Target, a UPF0033 domain-containing protein from an unclassified Nitrospirota bacterium: MRLDVKPDATVDTRGTYCPMPIVLAKQAIEKLAEGSVLQVFSDDDGVLKDFPDWCARTGHEYLGTVEEDGEYRSLIRRR

Starting binder, a nanobody, with residues numbered in sequence from the first one shown: EVQLVESGGGLVRAGGSLRLSCAASLRIPSSSRYAIGWFRQDPGKEREFVAAIHSGNGRTSYPDSVKGRFTISKDNARNAVYLQMNNLKPEDTAVYYCAVFVLRPGTYEYDEYWGQGTQVTVSS

In silico complex, binder last:
């Protein structure tokens, strides 16, 4: 429900493992304008800790993650 | 200090194959978590992820644009990573970069090391 925000871009990191989900998400969000929303697909459960921590340090807004059949869909708004 | 050297680029006709190599000057400790990746970019365009292989389980990953055509592999004995590129298309033309992303212990933070790139040109 809190993840109803429409993403402006999507990056698929499924099949990758730490640190690649962060590497790919960072590259993708840096291309976006401030306030844009990035959707990230992943299947590494480490993102459940790593994405909020990364957002807290960089100022990006972590909107949350939904688990769907062992995969994760995260929404992050660029500060 | 990790130094990366790519080789194996060149000119090839569409449908052909090339094998890129990435040699690292320094062996990364086995206790470190890291990934090695290939990226590609034409001047004035965005860098595109092509392939990755991970230190632990050797898991590989590819975007849909190259899946089934490209294969990344690692040779621990030679401290080298390879990208086998088959059924090449003109849209695969780019400078190909090898990169290593080494996690700092206990964090999501990483050090990144990039090679200088090798040109791949696919003619029709």
């Amino acid at each position: 429900m809190r993840l109803d925000v429409k993403p402006d871009a999507t990056v698929d990191t499924r099949g990758t493992y730490c640190p690649m989900p962060i590497v790919l998400a960072k590259q993708a969000i840096e291309k976006l304008a401030e306030g844009s929303v990035l959707q990230v697909f992943s299947d590494d459960d480490g993102v459940l800790k790593d994405f909020p921590d990364w957002c807290a340090r960089t100022g990006h807004e972590y909107l949350g993650t939904v688990e769907e059949d062992g995969e994760y869909r995260s929404l992050i708004r660029r500060r | 200090e990790v130094q990366l050297v790519e080789s194996g680029g060149g000119l090839v006709r569409a449908g052909g194959s090339l094998r890129l190599s990435c040699a690292a000057s320094l062996r990364i400790p086995s206790s470190s978590r890291y990934a090695i990746g290939w990226f590609r970019q034409d001047p004035g365009k965005e860098r595109e992820f092509v392939a990755a292989i991970h230190s632990g389980n050797g898991r590989t990953s590819y975007p849909d644009s190259v899946k089934g055509r490209f294969t990344i592999s690692k040779d621990n004995a030679r401290n080298a990573v390879y990208l086998q590129m088959n059924n090449l298309k003109p849209e695969d033309t780019a400078v190909y970069y090898c990169a290593v992303f080494v996690l700092r212990p206990g964090t999501y933070e990483y050090d990144e090391y990039w090679g200088q790139g090798t040109q791949v040109t696919v003619s029709s």

Every structure and every binding outcome described here is computed from modelled complexes of target and binder; none is measured.

### Round 1: Tyr110 to phenylalanine

**Problem:** The starting binder is the first template, the design that each substitution is made on and compared with. Tyr110 sits in its CDR3. If you tried phenylalanine in place of Tyr110 in the binder, what outcome for binding would you anticipate?

**Solution:** Essentially no change is predicted, so the template stays as it is. Tyr110 rests against the target's Val23, on a helix. Phe110 keeps that contact and also reaches the target's Ile22 and Lys26, while the binder's Arg59 loses its contact with Gly15 of the target. The two side chains differ only by a hydroxyl, and Tyr110 makes no hydrogen bond to the target with it, which probably explains why so little changes.

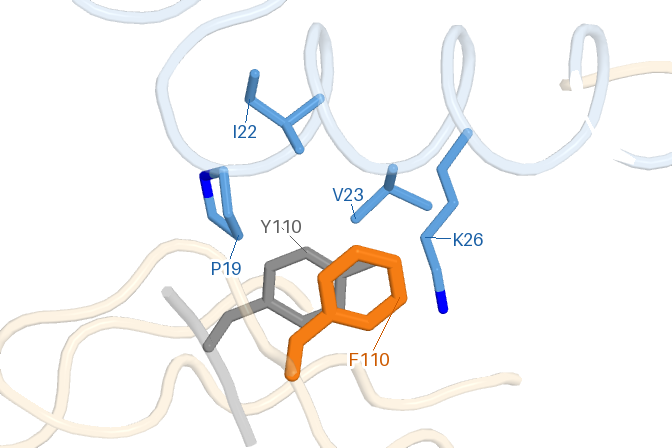
Phenylalanine in place of Tyr110, with the old side chain in gray, the new one in orange and target residues Pro19, Ile22, Val23 and Lys26 in blue. Each close-up shows one of several predicted models, with close polar atoms joined by dashes; only those that persist from model to model count as bonds in the text.

### Round 2: Ala52 to isoleucine, His54 to tyrosine

**Problem:** Two CDR2 residues change together. Is the pairing of isoleucine in place of Ala52 with tyrosine in place of His54 expected to be affinity-enhancing or affinity-reducing?

**Solution:** Expected to be enhancing, and by a large margin; the double variant becomes the new template. Ala52 touches the target's Met20, and so does Ile52, with a larger nonpolar side chain. His54 packs against Thr16, Tyr17 and Met20 of the target and hydrogen-bonds to the backbone of Tyr17. Tyr54 keeps that hydrogen bond and the packing on Tyr17 and Met20. Elsewhere, the binder's Phe39 gains Met20, Phe49 gains Thr16, and Tyr108 gains a hydrogen bond to the backbone of the target's Trp54; Arg59 loses Gly15. Added nonpolar and aromatic surface around Met20 is a plausible reason for the gain, but the pair can't be split into separate credits.

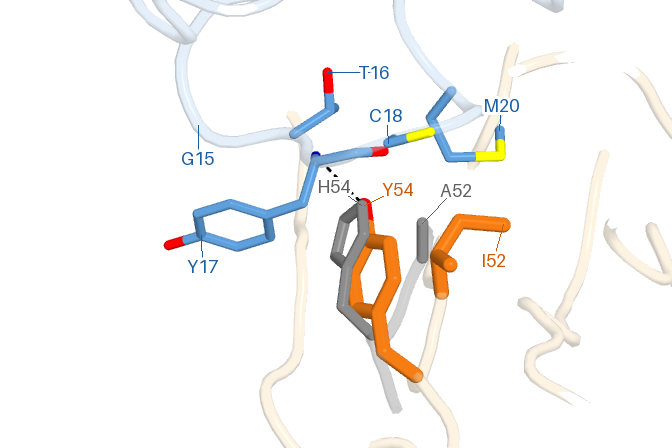
Tyrosine in place of His54 and isoleucine in place of Ala52, near target residues Gly15, Thr16, Tyr17, Cys18 and Met20.

### Round 3: Arg59 to lysine

**Problem:** Arg59, in CDR2, lies against the target's Tyr17 in the current template. Would lysine in place of Arg59 be a step backward for this binder?

**Solution:** No, the prediction is more like standing still, and the template is kept. Lys59 holds the same contact with Tyr17. The one loss is elsewhere, where the binder's Phe39 no longer touches the target's Leu24. Both side chains are long and positively charged, so one can probably stand in for the other here.

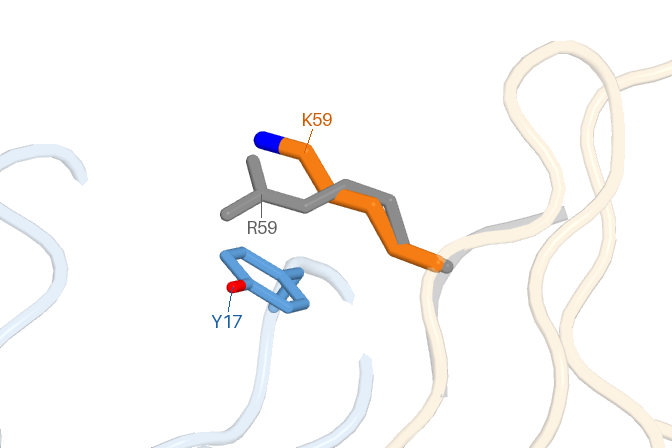
Lysine in place of Arg59, beside the target's Tyr17.

### Round 4: Ile52 to leucine

**Problem:** Ile52 arrived in round 2 and packs against the target's Met20. What is the expected affinity change for the variant with leucine in place of Ile52?

**Solution:** A decrease is predicted, so Ile52 stays. Leu52 still touches Met20, and the binder's Tyr54 even gains Thr16. On the other side of the ledger, Leu103 of the binder loses the target's Pro19, and the binder's Glu112 loses a salt bridge with the target's Lys26. Isoleucine and leucine are equally nonpolar but branch differently, so the shape of the side chain may matter at this spot.

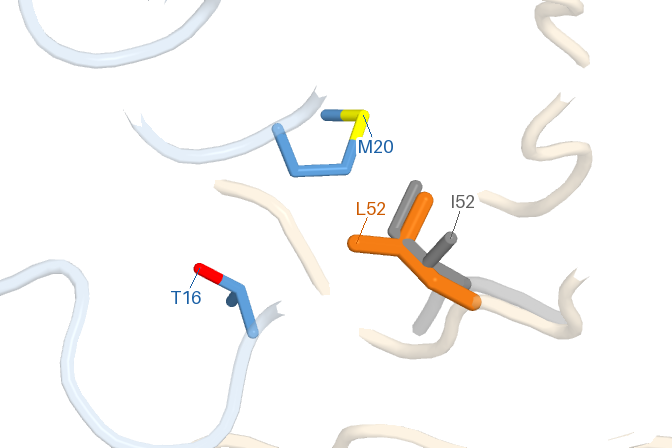
Leucine in place of Ile52, near target residues Thr16 and Met20.

### Round 5: Tyr54 to phenylalanine, Ser61 to threonine

**Problem:** Tyr54 hydrogen-bonds to the backbone of the target's Tyr17 and packs on Tyr17 and Met20. Ser61, also in CDR2, hydrogen-bonds to the backbone of Gly15 and packs on Thr16. Will the target be bound less tightly after phenylalanine replaces Tyr54 and threonine replaces Ser61?

**Solution:** Yes, far less tightly, according to the prediction, and the template is unchanged. The model finds no arrangement of this variant on the target that it can trust, so there are no new contacts to compare. Phenylalanine has no hydroxyl with which to keep Tyr54's hydrogen bond, and threonine is slightly bulkier than serine. Either could be involved, and this round can't say which.

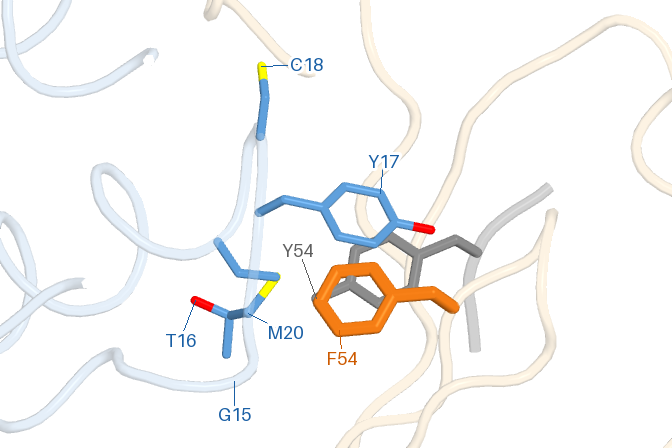
Phenylalanine in place of Tyr54, near target residues Gly15, Thr16, Tyr17, Cys18 and Met20.

### Round 6: Tyr54 to tryptophan

**Problem:** Now Tyr54 changes alone, to a larger aromatic residue. Can you please tell me, is the variant with tryptophan in place of Tyr54 better, worse, or the same as the template for binding the target?

**Solution:** Worse, and far worse, by the model's estimate; Tyr54 is retained. In the template this side chain packs on the target's Tyr17 and Met20 and hydrogen-bonds to the backbone of Tyr17. With Trp54 the predicted complex loses its definition, and no contact can be read from it reliably. Tryptophan is aromatic too, so aromaticity alone doesn't seem to be enough; its extra bulk may be hard to fit here.

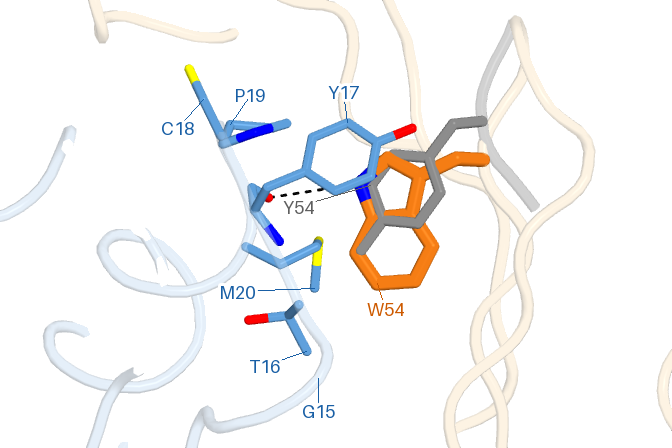
Tryptophan in place of Tyr54, near target residues Gly15, Thr16, Tyr17, Cys18, Pro19 and Met20.

### Round 7: Tyr54 to leucine

**Problem:** The same CDR2 position is tested with a smaller, nonaromatic side chain. If you tried leucine in place of Tyr54 in the binder, what outcome for binding would you anticipate?

**Solution:** A steep decline is predicted, and the template carries on with Tyr54. Once again the model fails to place the binder convincingly, so only the old contacts can be described: packing on the target's Tyr17 and Met20, and the hydrogen bond to the backbone of Tyr17. Leucine is nonpolar, but it has neither an aromatic ring nor a group that can hydrogen-bond, which probably leaves it a poor substitute.

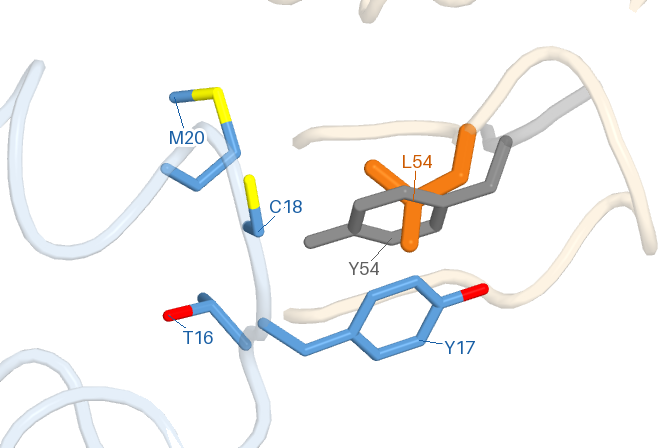
Leucine in place of Tyr54, near target residues Thr16, Tyr17, Cys18 and Met20.

### Round 8: Thr60 to lysine

**Problem:** Thr60 is in CDR2, at the margin of the interface, with only fleeting contact with the target's Gly15 and Tyr17. Is lysine in place of Thr60 expected to be affinity-enhancing or affinity-reducing?

**Solution:** Expected to be neither, so the template doesn't change. Lys60 makes no lasting contact with the target, despite its longer, charged side chain. Thr60 contributes so little contact that there is probably not much to lose by replacing it.

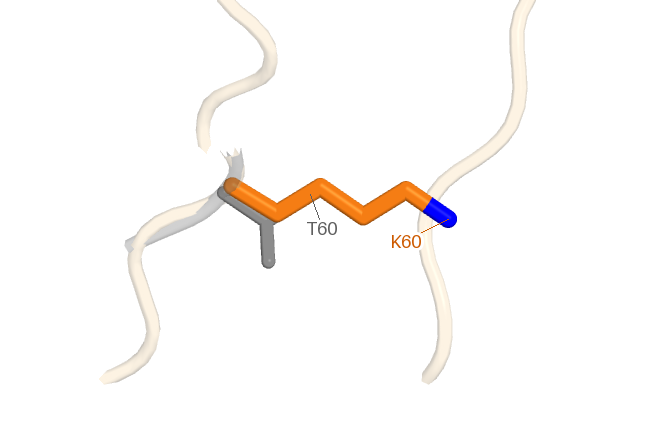
Lysine in place of Thr60, with no target residue close enough to be drawn.

### Round 9: Tyr108 to tryptophan

**Problem:** Tyr108, in CDR3, packs on the target's Ile22, Asp50, Asp53 and Trp54. It also hydrogen-bonds to the backbone of Trp54 and to Arg57. Would tryptophan in place of Tyr108 be a step backward for this binder?

**Solution:** No, a step forward is predicted, and this variant becomes the new template. Trp108 keeps all four packing contacts and adds packing on Arg57. The two earlier hydrogen bonds give way to one with Asp53. Tryptophan's larger aromatic surface, which can still hydrogen-bond, is a likely reason for the gain.

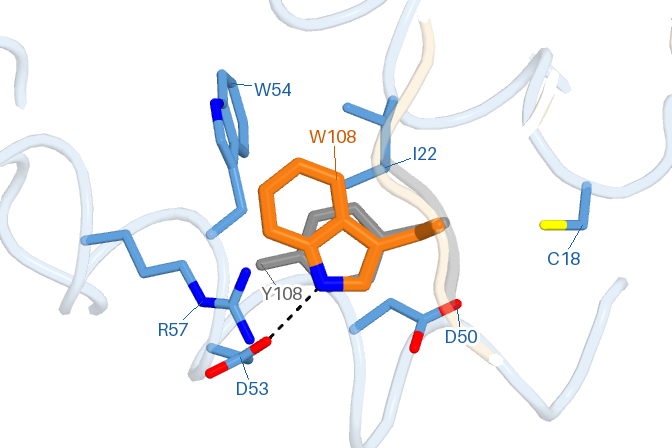
Tryptophan in place of Tyr108, near target residues Cys18, Ile22, Asp50, Asp53, Trp54 and Arg57.

### Round 10: Arg59 to lysine, on the new template

**Problem:** The substitution from round 3 returns, this time alongside Trp108. Arg59 still packs on the target's Tyr17. What is the expected affinity change for the variant with lysine in place of Arg59?

**Solution:** None to speak of, the model predicts, and the template stands. Lys59 keeps its place against Tyr17 and adds a hydrogen bond to the backbone of the target's Gly15. That extra bond brings no predicted gain. As before, the likeliest reading is that either long, positively charged side chain will serve.

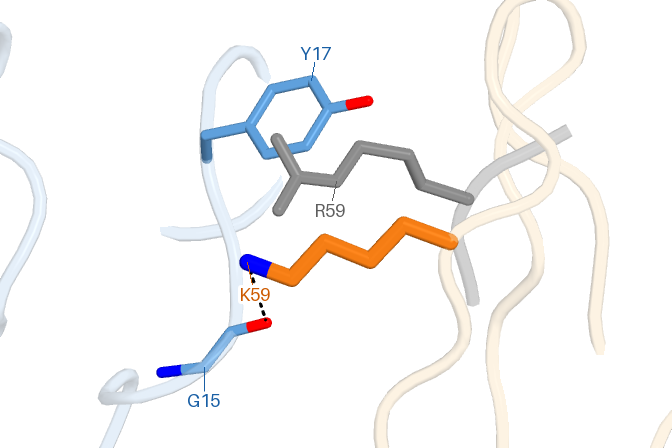
Lysine in place of Arg59, near target residues Gly15 and Tyr17.

### Round 11: Trp108 to arginine

**Problem:** Trp108 packs on the target's Ile22, Asp50, Asp53, Trp54 and Arg57, and hydrogen-bonds to Asp53. Will the target be bound less tightly after arginine replaces Trp108?

**Solution:** No, about equally tightly, as far as the prediction goes, and Trp108 stays in the template. Arg108 gives up most of that packing, keeping Asp50 and adding Cys18, but it forms a salt bridge with Asp50. The binder's Phe49 also loses Thr16. The attraction between arginine's positive charge and the negative aspartate may make up for the lost aromatic contact.

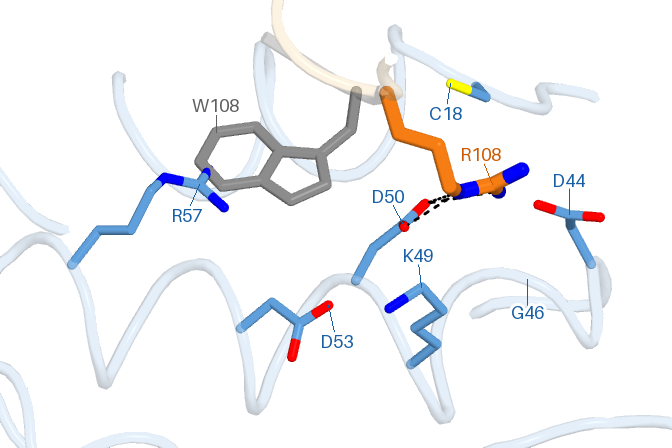
Arginine in place of Trp108, near target residues Cys18, Asp44, Gly46, Lys49, Asp50, Asp53 and Arg57.

### Round 12: Ser32 to arginine

**Problem:** Ser32 lies in CDR1 and has no steady contact with the target. Can you please tell me, is the variant with arginine in place of Ser32 better, worse, or the same as the template for binding the target?

**Solution:** The same, or near enough, in the model's ranking; the template goes forward unaltered. Arg32 doesn't establish a steady contact either, even with a much longer side chain. A residue that stays clear of the target before and after the substitution would be expected to have little effect.

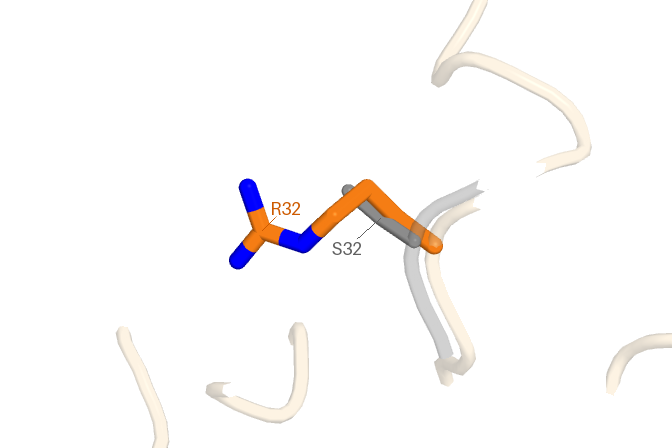
Arginine in place of Ser32, with no target residue close enough to be drawn.

### Round 13: Ser61 to asparagine

**Problem:** Ser61, in CDR2, hydrogen-bonds to the backbone of the target's Gly15 and packs on Thr16. If you tried asparagine in place of Ser61 in the binder, what outcome for binding would you anticipate?

**Solution:** A decline is predicted, so Ser61 remains. Locally the contacts look richer: Asn61 hydrogen-bonds to the backbone of both Arg14 and Gly15 and packs on Gly15 and Thr16. The backbone of the binder's Arg47 also gains a hydrogen bond to the target's Lys31. Meanwhile Phe49 loses Thr16, and Trp108 loses its hydrogen bond to Asp53. Asparagine is larger than serine, and fitting it in may cost more elsewhere than it earns on the spot.

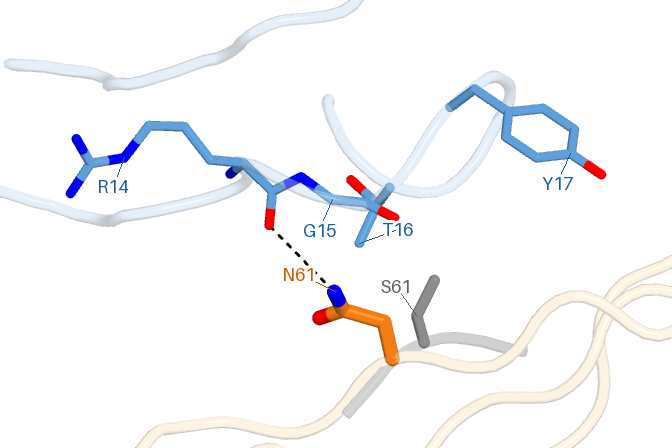
Asparagine in place of Ser61, near target residues Arg14, Gly15, Thr16 and Tyr17.

### Round 14: Thr60 to valine, Trp108 to phenylalanine

**Problem:** One residue at the margin and one in the thick of the interface change together. Is the pairing of valine in place of Thr60 with phenylalanine in place of Trp108 expected to be affinity-enhancing or affinity-reducing?

**Solution:** Expected to be reducing, and the template keeps both original residues. Val60, like Thr60, only grazes the target's Tyr17. Phe108 still packs on Asp50, Asp53, Trp54 and Arg57, but loses Ile22 and the hydrogen bond to Asp53. The binder's Glu46 also loses Lys31, and Tyr110 loses Pro19. Phenylalanine's smaller, wholly nonpolar ring may be part of the reason, though the pair was not tested separately.

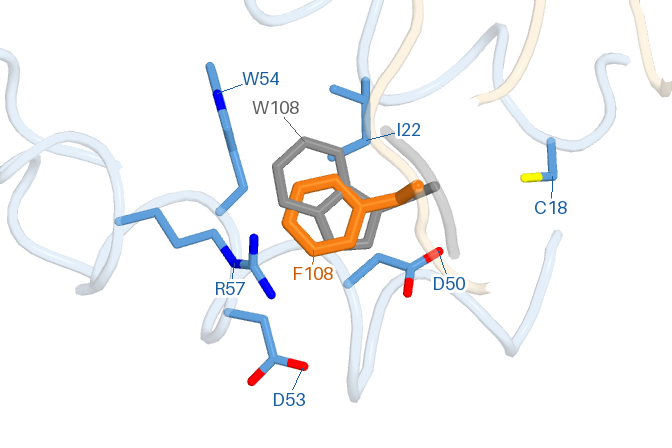
Phenylalanine in place of Trp108, near target residues Cys18, Ile22, Asp50, Asp53, Trp54 and Arg57.

### Round 15: Tyr54 to threonine, Leu103 to glutamine

**Problem:** Tyr54 has its usual contacts with Tyr17 and Met20, while Leu103, in CDR3, packs on the target's Cys18 and Pro19. Would threonine in place of Tyr54, together with glutamine in place of Leu103, be a step backward for this binder?

**Solution:** Yes, binding is predicted to worsen greatly, and the template is not altered. Thr54 packs on Thr16 and Tyr17 but loses Met20 and the hydrogen bond to Tyr17's backbone. Gln103 still touches Cys18 and Pro19. Among the binder's other residues, Arg33 and Asn57 gain Tyr17 and the backbone of Arg47 gains a hydrogen bond to Lys31, while Phe49 loses Thr16 and Ser61 and Trp108 lose their hydrogen bonds. Threonine's small side chain can't replace tyrosine's aromatic surface, a likely factor, but glutamine's share is unknown.

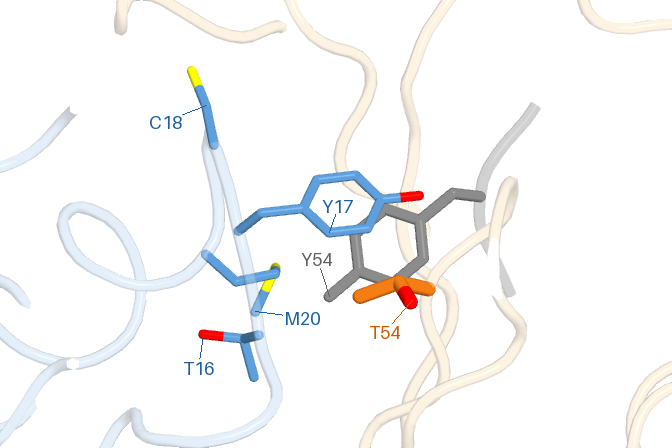
Threonine in place of Tyr54, near target residues Thr16, Tyr17, Cys18 and Met20.

### Round 16: Tyr54 to phenylalanine, Trp108 to asparagine

**Problem:** Phenylalanine returns at position 54, now with a polar partner in CDR3. What is the expected affinity change for the variant with phenylalanine in place of Tyr54 and asparagine in place of Trp108?

**Solution:** None to speak of is predicted, and the template holds. Phe54 packs on the target's Thr16, Tyr17 and Met20 without the hydrogen bond. Asn108 packs on Ile22 and Asp50 and hydrogen-bonds to Asp50 and Arg57. The binder's Tyr110 gains Ile22, Phe49 loses Thr16, and Glu109 trades its salt bridge with Arg57 for simple packing. Polar bonds at position 108 may offset the lost aromatic surface. The result also suggests that the hydroxyl of Tyr54 is not always essential, though the effect of either substitution alone remains open.

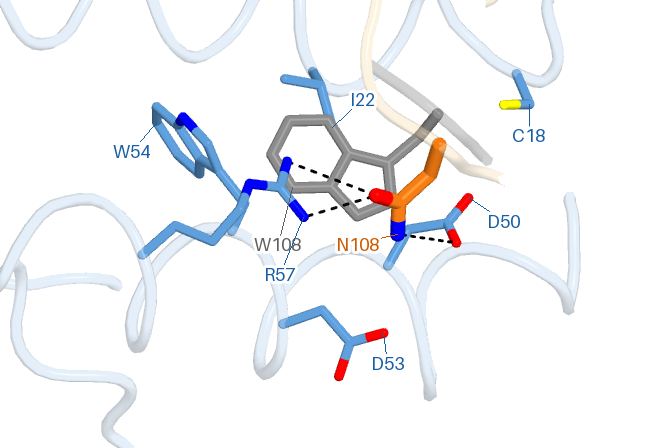
Asparagine in place of Trp108, near target residues Cys18, Ile22, Asp50, Asp53, Trp54 and Arg57.

### Round 17: Thr60 to glutamine, Phe101 to tyrosine

**Problem:** Phe101, in CDR3, packs on the target's Met20 and Val23; Thr60 barely meets Tyr17. Will the target be bound less tightly after glutamine replaces Thr60 and tyrosine replaces Phe101?

**Solution:** Yes, much less tightly, by prediction, and the template is left alone. Gln60 has no more contact than Thr60 had. Tyr101 keeps Met20 and Val23 and gains a hydrogen bond to the target's Gln27. Elsewhere, Glu46 loses Lys31 and Leu103 loses Cys18. These contacts don't account for so large a drop. An added polar hydroxyl in a nonpolar area might contribute, but the two substitutions can't be told apart.

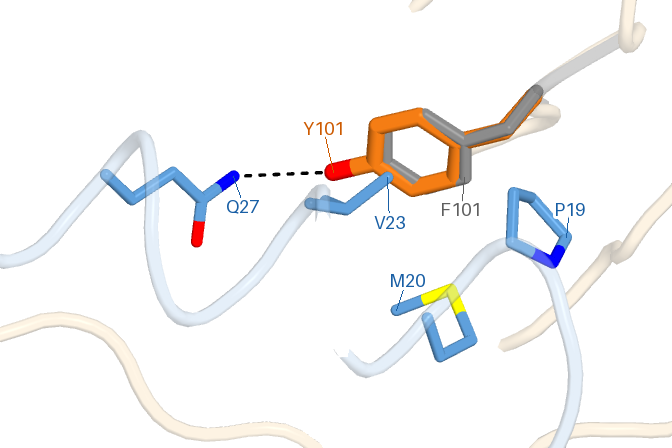
Tyrosine in place of Phe101, near target residues Pro19, Met20, Val23 and Gln27.

### Round 18: Tyr110 to lysine

**Problem:** Tyr110, which round 1 swapped for phenylalanine, now packs on the target's Pro19 and Val23. Can you please tell me, is the variant with lysine in place of Tyr110 better, worse, or the same as the template for binding the target?

**Solution:** Worse, by a wide margin, in the model's prediction; Tyr110 stays. No dependable complex emerges for the lysine variant, so its contacts can't be listed. Setting a positive charge against nonpolar Pro19 and Val23 is probably unfavorable, whereas the aromatic phenylalanine of round 1 was tolerated.

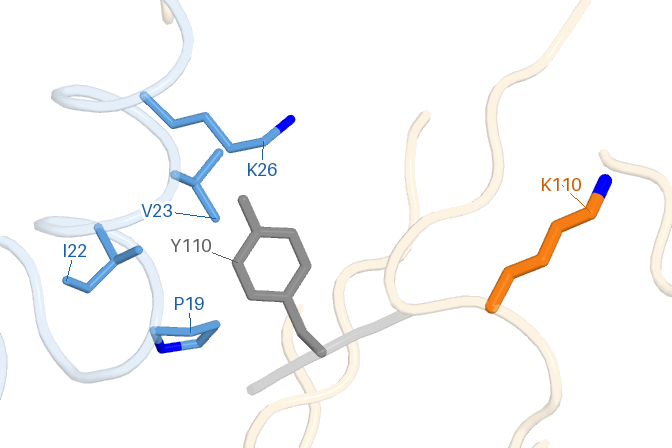
Lysine in place of Tyr110, laid onto the earlier design's pose, near target residues Pro19, Ile22, Val23 and Lys26.

### The final design

The best design overall is the template set in round 9. It carries isoleucine in place of Ala52, tyrosine in place of His54 and tryptophan in place of Tyr108. It is predicted to bind far better than the starting binder, with moderate confidence in the modelled interface.

Final binder: EVQLVESGGGLVRAGGSLRLSCAASLRIPSSSRYAIGWFRQDPGKEREFVAIIYSGNGRTSYPDSVKGRFTISKDNARNAVYLQMNNLKPEDTAVYYCAVFVLRPGTWEYDEYWGQGTQVTVSS

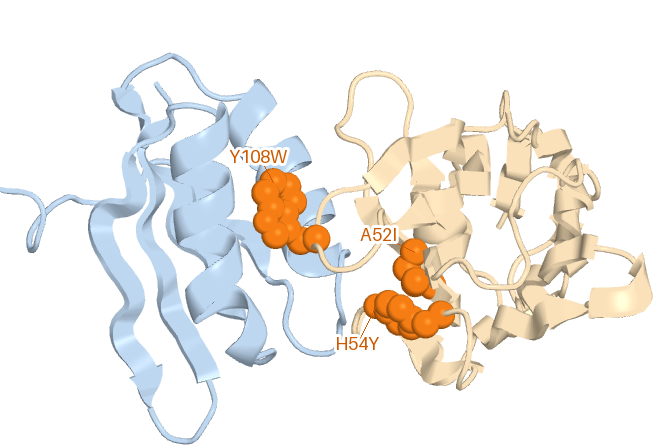
The whole final complex, with the target in pale blue, the binder in pale orange and the side chains that differ from the start as orange spheres.

### What this target wants from a binder

The predictions favor a nonpolar and aromatic surface over the target's Tyr17, Met20 and Val23, with a versatile contact beside its acidic helix residues.

Position 54 is the most sensitive. Tyrosine, which combines an aromatic ring with a hydrogen bond to the backbone of Tyr17, is the favored choice. Tryptophan and leucine each fail badly alone, and threonine fails in a pair. Phenylalanine is unsettled, since its two pairings end very differently. At position 52, isoleucine is favored over leucine against Met20; its advantage over alanine was seen only together with Tyr54.

Position 108 faces Asp50, Asp53 and Arg57. Tryptophan is predicted to beat tyrosine there, and arginine roughly matches tryptophan by pairing with Asp50. Asparagine held level and phenylalanine fell behind, each with a second substitution present. An aromatic residue that can also hydrogen-bond, or a positive charge, looks like the safest choice.

Position 110 calls for an aromatic residue and should not carry lysine. Phe101 and Leu103 supply nonpolar contact with Met20, Val23, Cys18 and Pro19; their polar replacements appeared only in pairs that failed, so keeping them is prudent rather than proven. Serine is favored over asparagine at position 61, where a small side chain meets Gly15 and Thr16.

Position 59 accepts either arginine or lysine. Positions 32 and 60 lie at or beyond the margin, where arginine and lysine respectively changed little, so they offer little leverage. More contacts did not always mean a better prediction, as Asn61 showed: a new bond is worth having only if the rest of the interface stays in place.